# Reading a minibinder interface on a nucleotide kinase

An arginine sits on a helix of the target, among leucines and a proline, offering both a charged tip and a long stem to pack against. The target is a nucleotide kinase from Bacillota, possibly one domain of it. The binder has 76 residues, arranged as a long opening loop and two helices.

Target sequence: MSMKHLYVISGAMGVGKTAVCQQLKPLLAPCAFLDGDWCWNMEPFTVNKENRTMVMGHIQYLLRGFLQNSGYENVIFCWVLHQEGIWRDLLTELSGLSFALHPITLTCTPDTLFQRLSADIDQGRRKRDVLLRSRSYLPLFHGLPTVKIPTDGRTPQQVARMILQTPPKDPFP

Starting binder: DEYEDESESSGGGDYYTLEELKDEFEKGKENLKKAFERIIKNSEDPEELEEGLEWLASYFISMVKFMIKELKKLLQ

Computed backbone of the complex, before any changes:
């Protein structure tokens, strides 16, 4: 039976979600890839209730479109997703569609996160305040009802290949 | 987290202020408690439970070490 697959890749800022998903994309062709941060491209960057609602709506609209398109067997979505409520809101809006879900959380040790974020800051790719925020949120990922894939000591390609081996899972049965 | 993060930007200096460090320590404590509760709720077997809780212990140690490092900068 031909079944569509949705890979939802969560993890802290700095854990390497985008790099992993870029490697995963060619392994899962034909596929579409959405990074939730692409829906937060506004100036000034403003987080409030209206904008959260708007952005979630945009994400859900795009994912529904990809999942309904006959040209894609796989859909990849990455976002921080540190709260169970955000997972529930996202998945509830997709529940009427037929797909196998792969809920994945990329993890790393606090020291690895510090090293990766510090390098990004030194190279000007991230602001210094991201370090404190990402570190404080890091514990929230280990308790999520997702498949955990540790990234310490692994390349993005190695992590992507591990994702391919994950079975589908209902995180909120 | 761009979805729920409404915190102000940092002061933009070469080091963190004492208030930034205190605030982040409190947030880390709150998130550690949430993580503990989630691990208890969601772990499927004893090995997964042990791994999750040991990771939390390592996080707490790392957080304290980070705070010590940054607080020492403020004393210099």

That arginine is the target's R135. Every structure here is generated by a model, and every binding effect is predicted from those structures, with nothing measured. Each variant is compared with the working design, the best binder so far. Replacements are always in the binder.

## 1. E2Y, E6Y and Y16Q

In the binder's loop, E2 hydrogen-bonds to target W79 near the like-charged D37, E6 grazes V47, and Y16 lies against R128 and L132. Together, the replacements weaken predicted binding and are dropped.

The binder shifts, setting Y2 on target I86 and Y6 on W40, while Q16 finds no lasting partner. Losing the ring at position 16 may outweigh these new contacts.

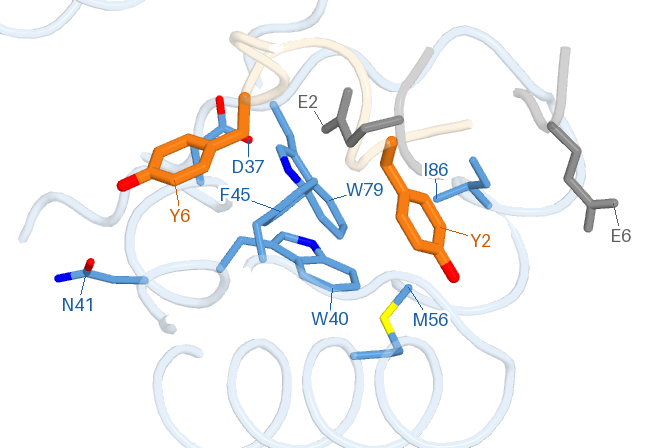
E2Y and E6Y near target W40, W79 and I86, with the old binder overlaid on the new pose; old side chains are gray, new ones orange and target residues blue. These views use one predicted model apiece and draw its polar contacts as dashes; only those that persist from model to model count as bonds in the text.

## 2. E2N, Y59I and F66L

Binder E2 touches target W79. On the second helix, Y59 rests on target P110, R135 and P139, and F66 on F114, L132 and R135. These replacements render the modelled binder far less sticky and are discarded.

No reliable placement emerges, so the new contacts are unknown. Removing both rings plausibly leaves too little surface to cover the target around R135.

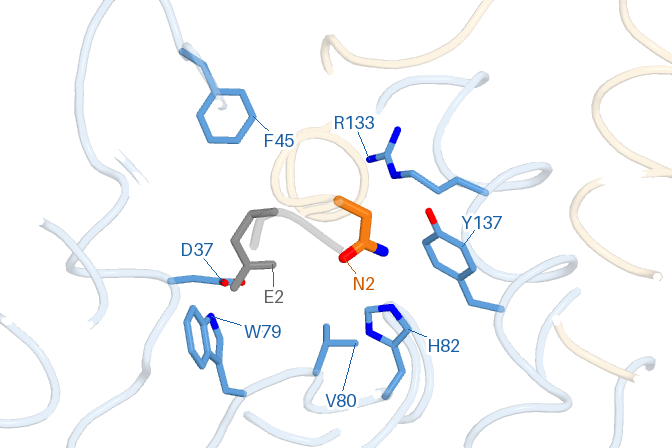
E2N near target D37 and W79, with the variant overlaid on the earlier pose.

## 3. L21F, N42Q and L56I

The binder's helical leucines, L21 and L56, brush target L132 and P139 respectively. Binder N42, late in the first helix, hydrogen-bonds to target E84 and the G143 backbone. In this binder, the replacements sharply reduce predicted binding and are not kept.

F21 and I56 make no stable target contact, Q42 only skims G143, and the pose moves. Lost hydrogen bonds could be responsible, as could altered packing between the binder's helices.

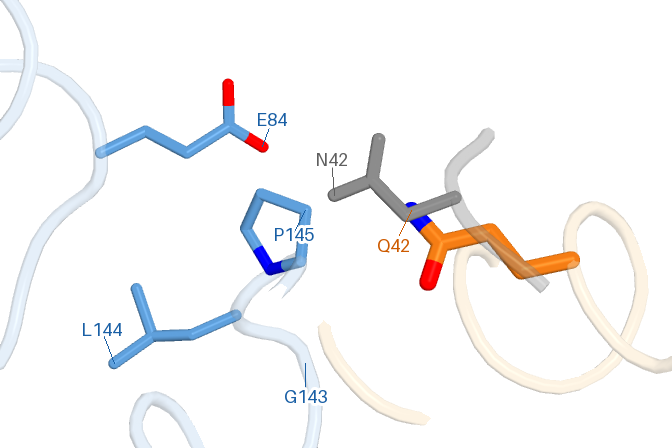
N42Q beside target E84, G143 and P145.

## 4. Y3R, E6N and E44P

All are loop positions. Binder Y3 makes a backbone hydrogen bond to target R52, while E6 and E44 lightly touch V47 and K169 respectively. The variant shows essentially unchanged predicted binding, so the working design stays.

None of the new residues holds on to the target, and binder E2 leaves W79. These loop contacts seem to contribute little.

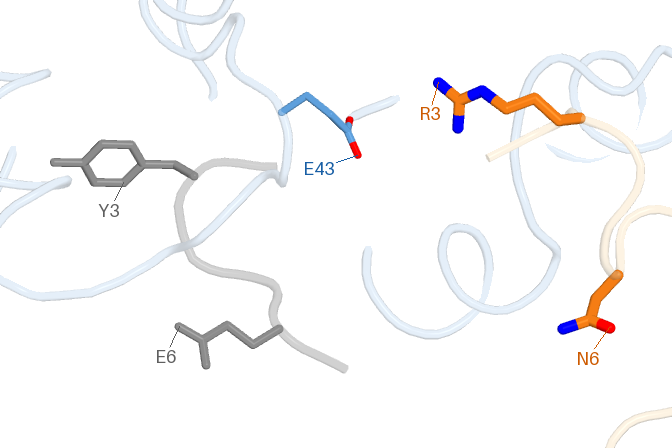
Y3R and E6N with target E43, the old binder overlaid on the new pose.

## 5. E2Y, S10N and K27L

Binder E2 meets target W79, loop residue S10 has no regular partner, and K27 on the first helix grazes target S136. Against the working design, the variant roughly ties on predicted affinity and is set aside.

Y2 now lies on target M13, N10 brushes D129, and L27 packs against S136 and Y137. Since E2Y is tolerated here, the first variant's loss more likely involves E6Y or Y16Q.

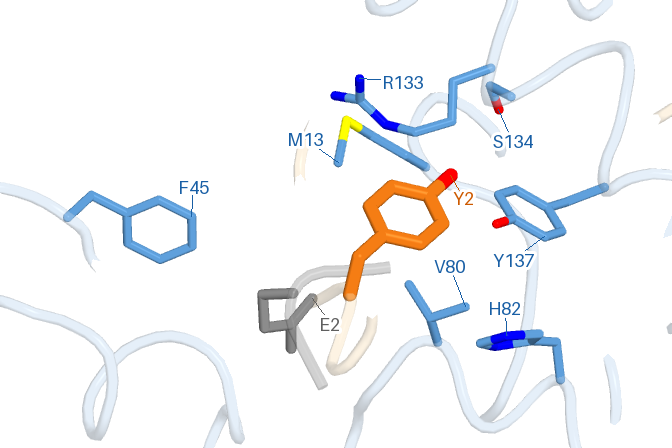
E2Y near target M13, F45 and Y137.

## 6. E2R, D5N and K34Q

Binder E2 again starts on target W79, with D5 just reaching V47. On the first helix, K34 rests against target L140. The replacements leave predicted binding about the same and are not adopted.

R2 settles on target M13, N5 skims Y137, and Q34 keeps the L140 contact. Position 34 apparently needs no positive charge, which makes sense opposite a leucine.

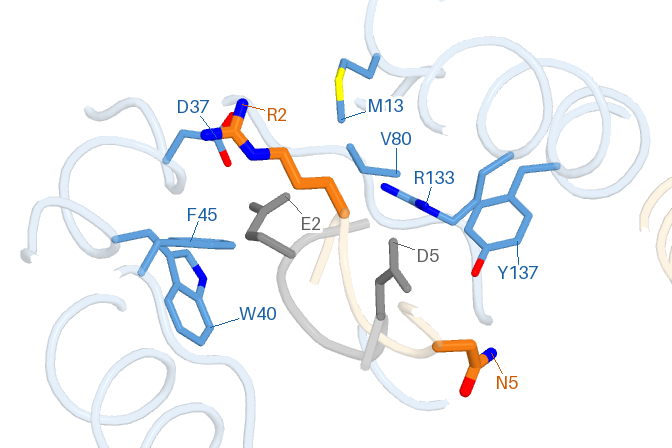
E2R and D5N near target M13, D37 and Y137.

## 7. S7E, R38K and W55F

Binder S7 sits in the loop without a steady partner. R38, on the first helix, hydrogen-bonds to the backbone of target H82 and L140. W55, on the second, covers target P110, L138, P139 and H142, hydrogen-bonding to the last. In the model, the replacements render the binder stickier, and all are carried forward.

K38 forms a salt bridge with target E84, while binder K41 loses its own. F55 retains P110, L138 and H142, binder Y59 now also reaches L138, and E7 stays unengaged. The smaller ring may seat the helix better, or the new charge pairing may help; this variant cannot separate them.

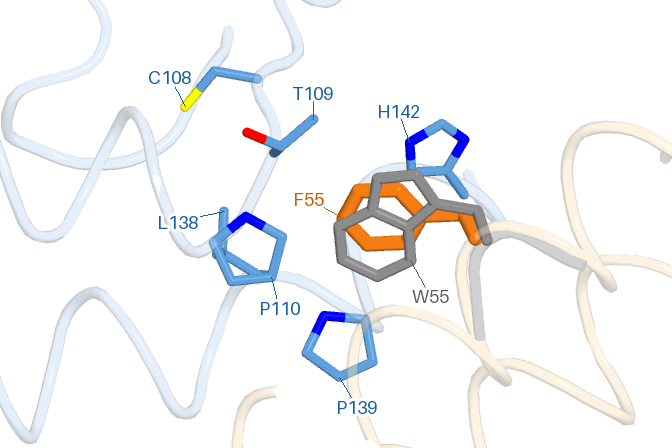
W55F among target P110, L138, P139 and H142.

## 8. A35L, F55M and Y59F

Binder A35, on the first helix, sits against target P139. F55 and Y59 share target P110 and L138, and Y59 also hydrogen-bonds to the R135 backbone. In this binder, the replacements greatly reduce predicted binding and are rejected.

The model cannot place the variant with confidence. Leucine may crowd P139, methionine lacks a flat face, and phenylalanine lacks the hydroxyl that tyrosine can use for hydrogen bonding. Any of these could matter.

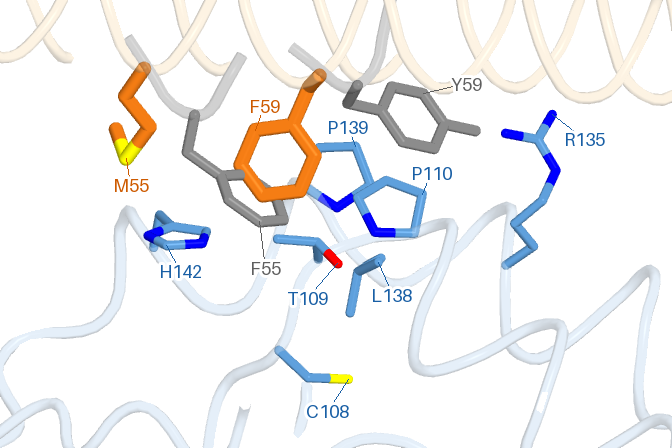
Y59F and F55M near target P110, R135, L138 and H142.

## 9. G11D, K34Y and N42Y

Binder G11 is an unengaged loop residue, and K34 lies on target L140. N42 hydrogen-bonds to target E84 and the G143 backbone and touches P145. The variant shows better predicted binding and becomes the working design.

Y34 stays on L140. Y42 keeps a hydrogen bond to E84 and packs against both E84 and P145, while D11 merely brushes R128. The tyrosines are the likelier contributors, since broad rings suit leucine and proline surfaces, though neither is tested alone.

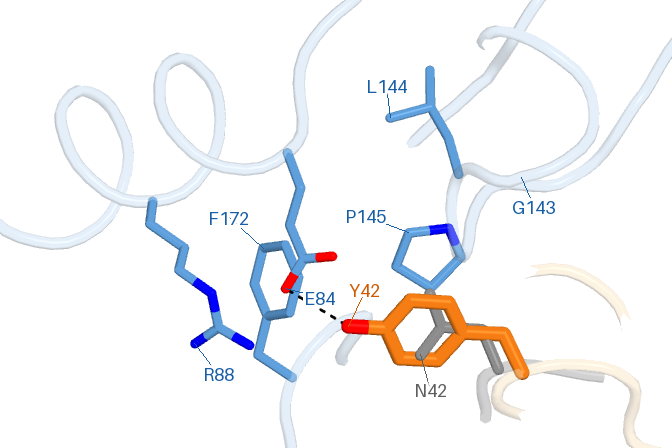
N42Y beside target E84, G143 and P145.

## 10. E4K, D11E and A35V

In the binder's loop, E4 grazes target V47, R52, H82 and Q83, and D11 grazes R128. Binder A35 sits on target P139. Against the working design, the variant loses on predicted affinity and is dropped.

K4 moves to target F45 and E11 disengages. V35 touches P139, L140 and H142, but binder L56 loses P139 and F66 loses F114. As with leucine earlier, extra bulk at position 35 may prop the helices away from the target.

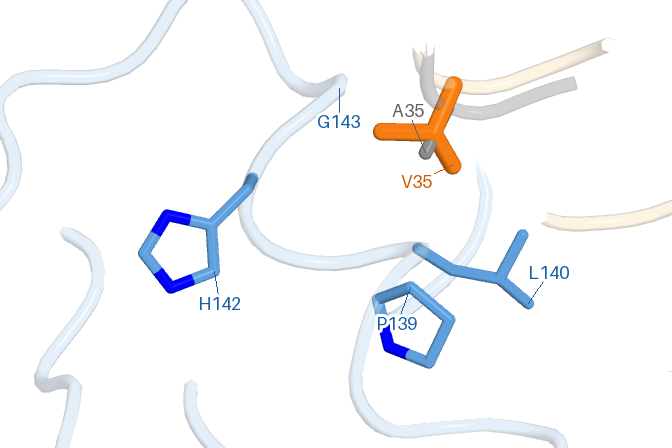
A35V against target P139, L140 and H142.

## 11. D1S, E4Y and D5E

Binder D1 rests on target V80 and makes a backbone hydrogen bond to the like-charged D37. E4 and D5 both brush target V47 and R52. The replacements leave predicted binding nearly unchanged, and the working design stands.

S1 and Y4 make only glancing contacts, and E5 makes none that persist. Relieving the charge repulsion brings no evident reward, perhaps because this end of the chain is loosely held.

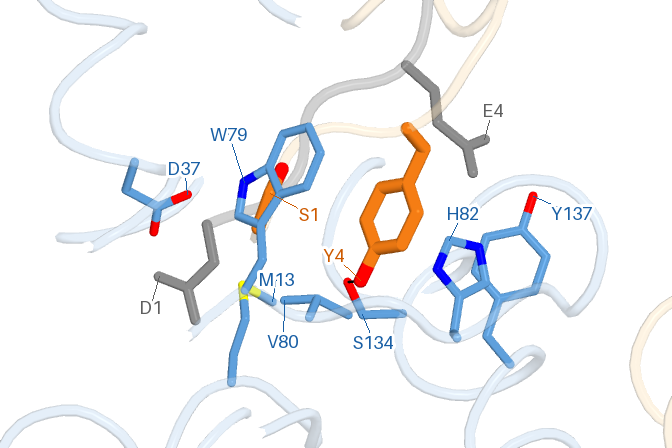
D1S and E4Y near target D37, W79, V80 and Y137.

## 12. N31D, K38E and F66W

On the binder's first helix, N31 hydrogen-bonds to the target's S136 backbone and K38 pairs with E84. Binder F66 lies on target F114 and R135. The replacements render the modelled binder much less sticky and are abandoned.

There is no dependable pose to inspect, but chemistry offers suspects. Aspartate cannot donate a hydrogen bond to a backbone carbonyl as asparagine can, E38 would face another acid, and tryptophan may be too large.

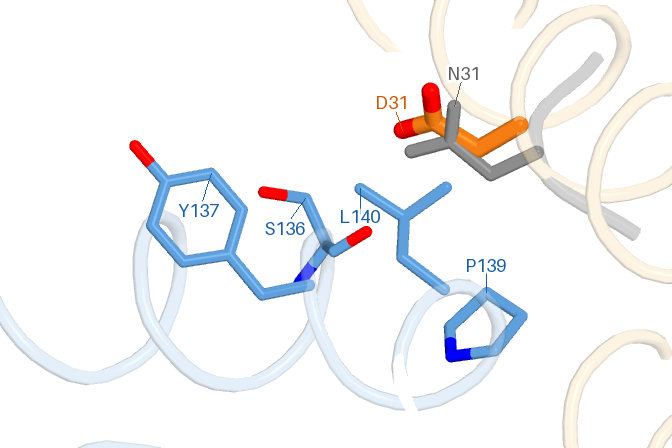
N31D beside target S136, P139 and L140.

## 13. D5W, Y16D and E44Y

Binder D5 skims target V47 and R52. Y16 packs against target R128 and L132 and hydrogen-bonds to R135, while E44 now forms a salt bridge with K169. In this binder, the replacements steeply reduce predicted binding and are not retained.

The pose shifts and W5 lands on target W79, but D16 and Y44 both lose touch. Uncovering L132 and breaking the salt bridge are plausible costs.

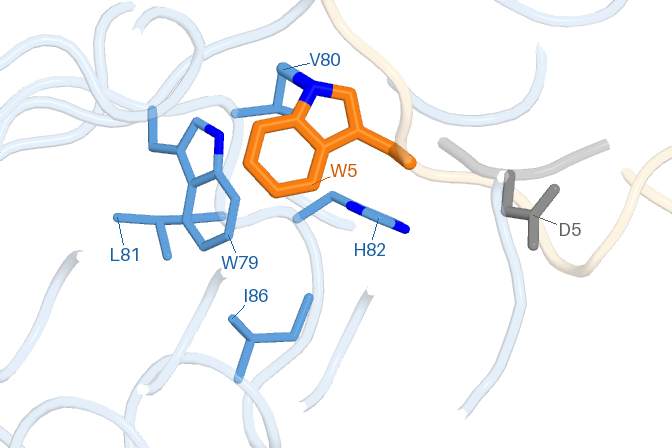
D5W near target W79, V80 and H82, with the old binder overlaid on the new pose.

## 14. E4R, Y15A and F55S

Binder E4 has only faint contacts, including target R52, and Y15 makes a backbone hydrogen bond to R128. Binder F55 lies on target P110 and H142. The variant shows poorer predicted binding and is passed over.

The binder repositions, with R4 on target F45 and A15 hardly reaching R128. S55 keeps H142 but loses P110, suggesting that serine is too small to span the patch a ring covers.

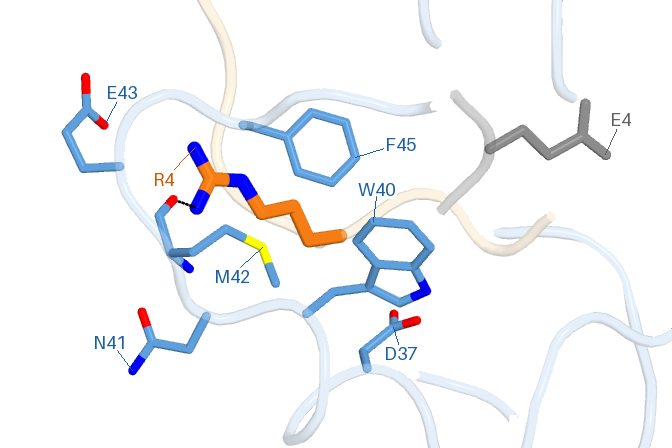
E4R near target W40 and F45, with the old binder overlaid on the new pose.

## 15. E2K, Y16Q and E44G

Binder E2 now lies on target W79 and V80, hydrogen-bonding to H82 and the L81 backbone. Y16 holds target R128, L132 and R135, and E44 pairs with K169. Against the working design, the variant loses heavily on predicted affinity and is discarded.

K2 turns toward target D37 and W40, while Q16 and G44 have no lasting partners. As in variant 13, a polar residue at 16 accompanies loss of the K169 salt bridge, so their effects remain entangled.

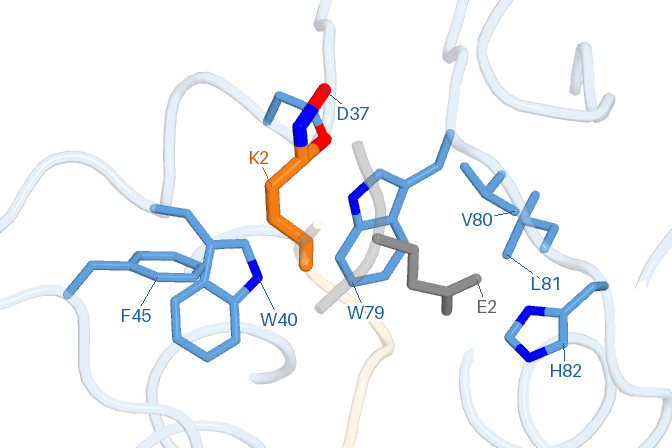
E2K near target D37, W40 and W79.

## 16. E6Q, D11M and K27R

Binder E6 and D11 lightly touch target V47 and R128 respectively, and K27 rests on S136. The replacements leave predicted binding much as it was and are not taken up.

Q6 brushes target F45, M11 finds K127, and R27 stays on S136. Position 27 has now accepted leucine and arginine, so its charge seems unimportant.

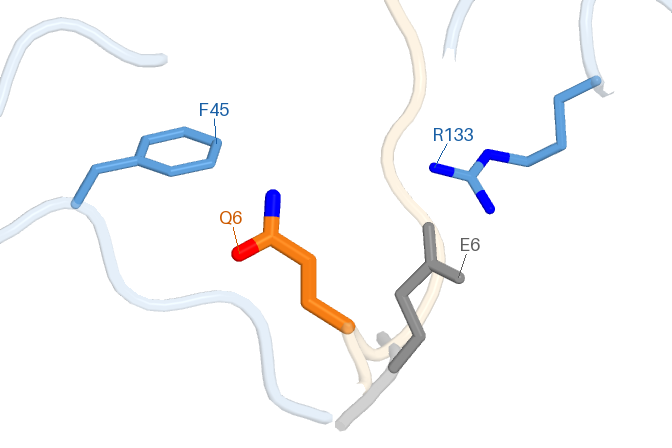
E6Q near target F45 and R133.

## 17. S9F, Y16P and E24L

Binder S9 grazes target D129, and Y16 contacts R128, L132 and R135. On the first helix, E24 packs on target L132 and forms a salt bridge with R135. The replacements render the modelled binder stickier, and all enter the working design.

L24 gives up the salt bridge but packs against L132, R135 and S136, probably using the arginine's stem as a nonpolar surface. P16 keeps L132 covered, which glutamine and aspartate did not, so nonpolar contact may matter more there than a tyrosine ring. F9 still only grazes D129.

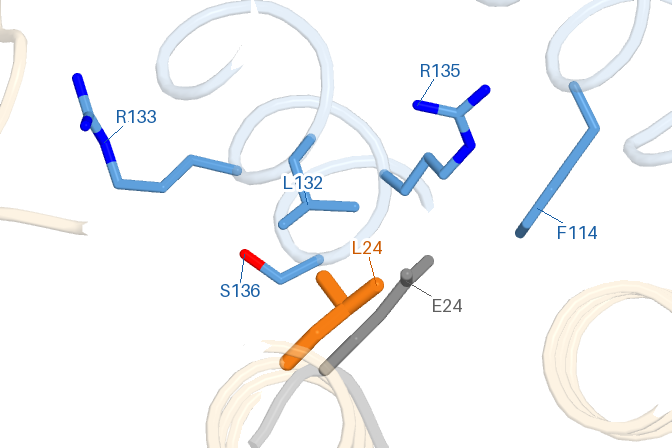
E24L against target L132, R135 and S136.

## 18. F9E, L32T and F66V

Binder F9 brushes target D129, and L32 on the first helix brushes P139. Binder F66 spans target F114, L132 and R135. In this binder, the replacements reduce predicted binding and are dropped.

E9 disengages, T32 still skims P139, and V66 reaches only F114. Binder S62 also loses its hydrogen bond to the target's D111 backbone. Valine is probably too short to bridge this surface.

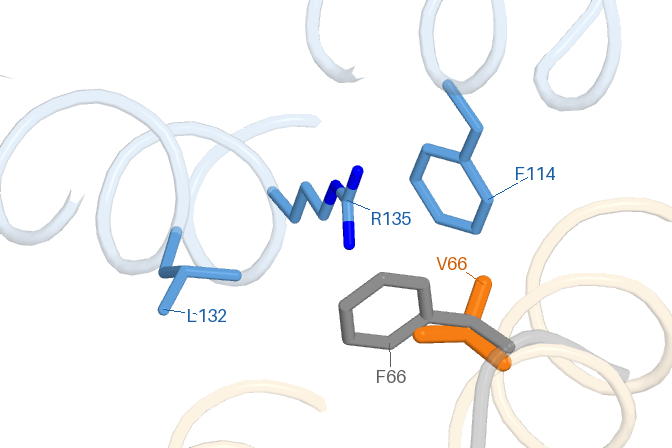
F66V beside target F114, L132 and R135.

## What this target wants from a binder

The best design overall is variant 17, carrying S7E, S9F, G11D, Y16P, E24L, K34Y, R38K, N42Y and W55F. It is predicted to bind far better than the starting binder, with a confidently modelled interface.

Final binder: DEYEDEEEFSDGGDYPTLEELKDLFEKGKENLKYAFEKIIKYSEDPEELEEGLEFLASYFISMVKFMIKELKKLLQ

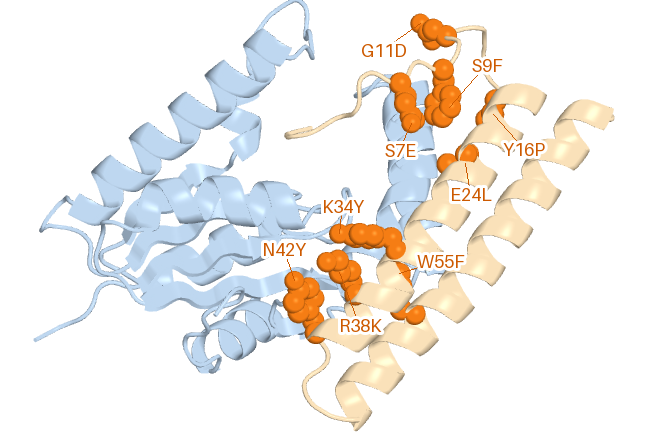
The final complex, with the target pale blue, the binder pale orange and side chains that differ from the start shown as orange spheres.

Because replacements come in groups, each positional preference is an inference. The predictions favor two helices covering the target's largely nonpolar surface from P110 and F114 across L132, R135, L138, P139 and L140. On the binder's second helix, that means phenylalanine at 55 and 66 and tyrosine at 59, with S62 hydrogen-bonding to target D111. Elsewhere on the binder, they favor nonpolar residues at 16 and 24 over target L132, a small alanine at 35 against P139, and tyrosine at 34 on L140.

The favored polar contacts are specific: binder N31 to the target's S136 backbone, K38 and Y42 to E84, and possibly E44 to K169.

The predictions argue against shrinking the second helix's rings to non-aromatic side chains, adding bulk at binder position 35, placing acids at 31 or 38, or putting a small or flexible polar residue at 16. The start of the binder's loop tolerates many side chains, but new contacts there bring no clear predicted gain.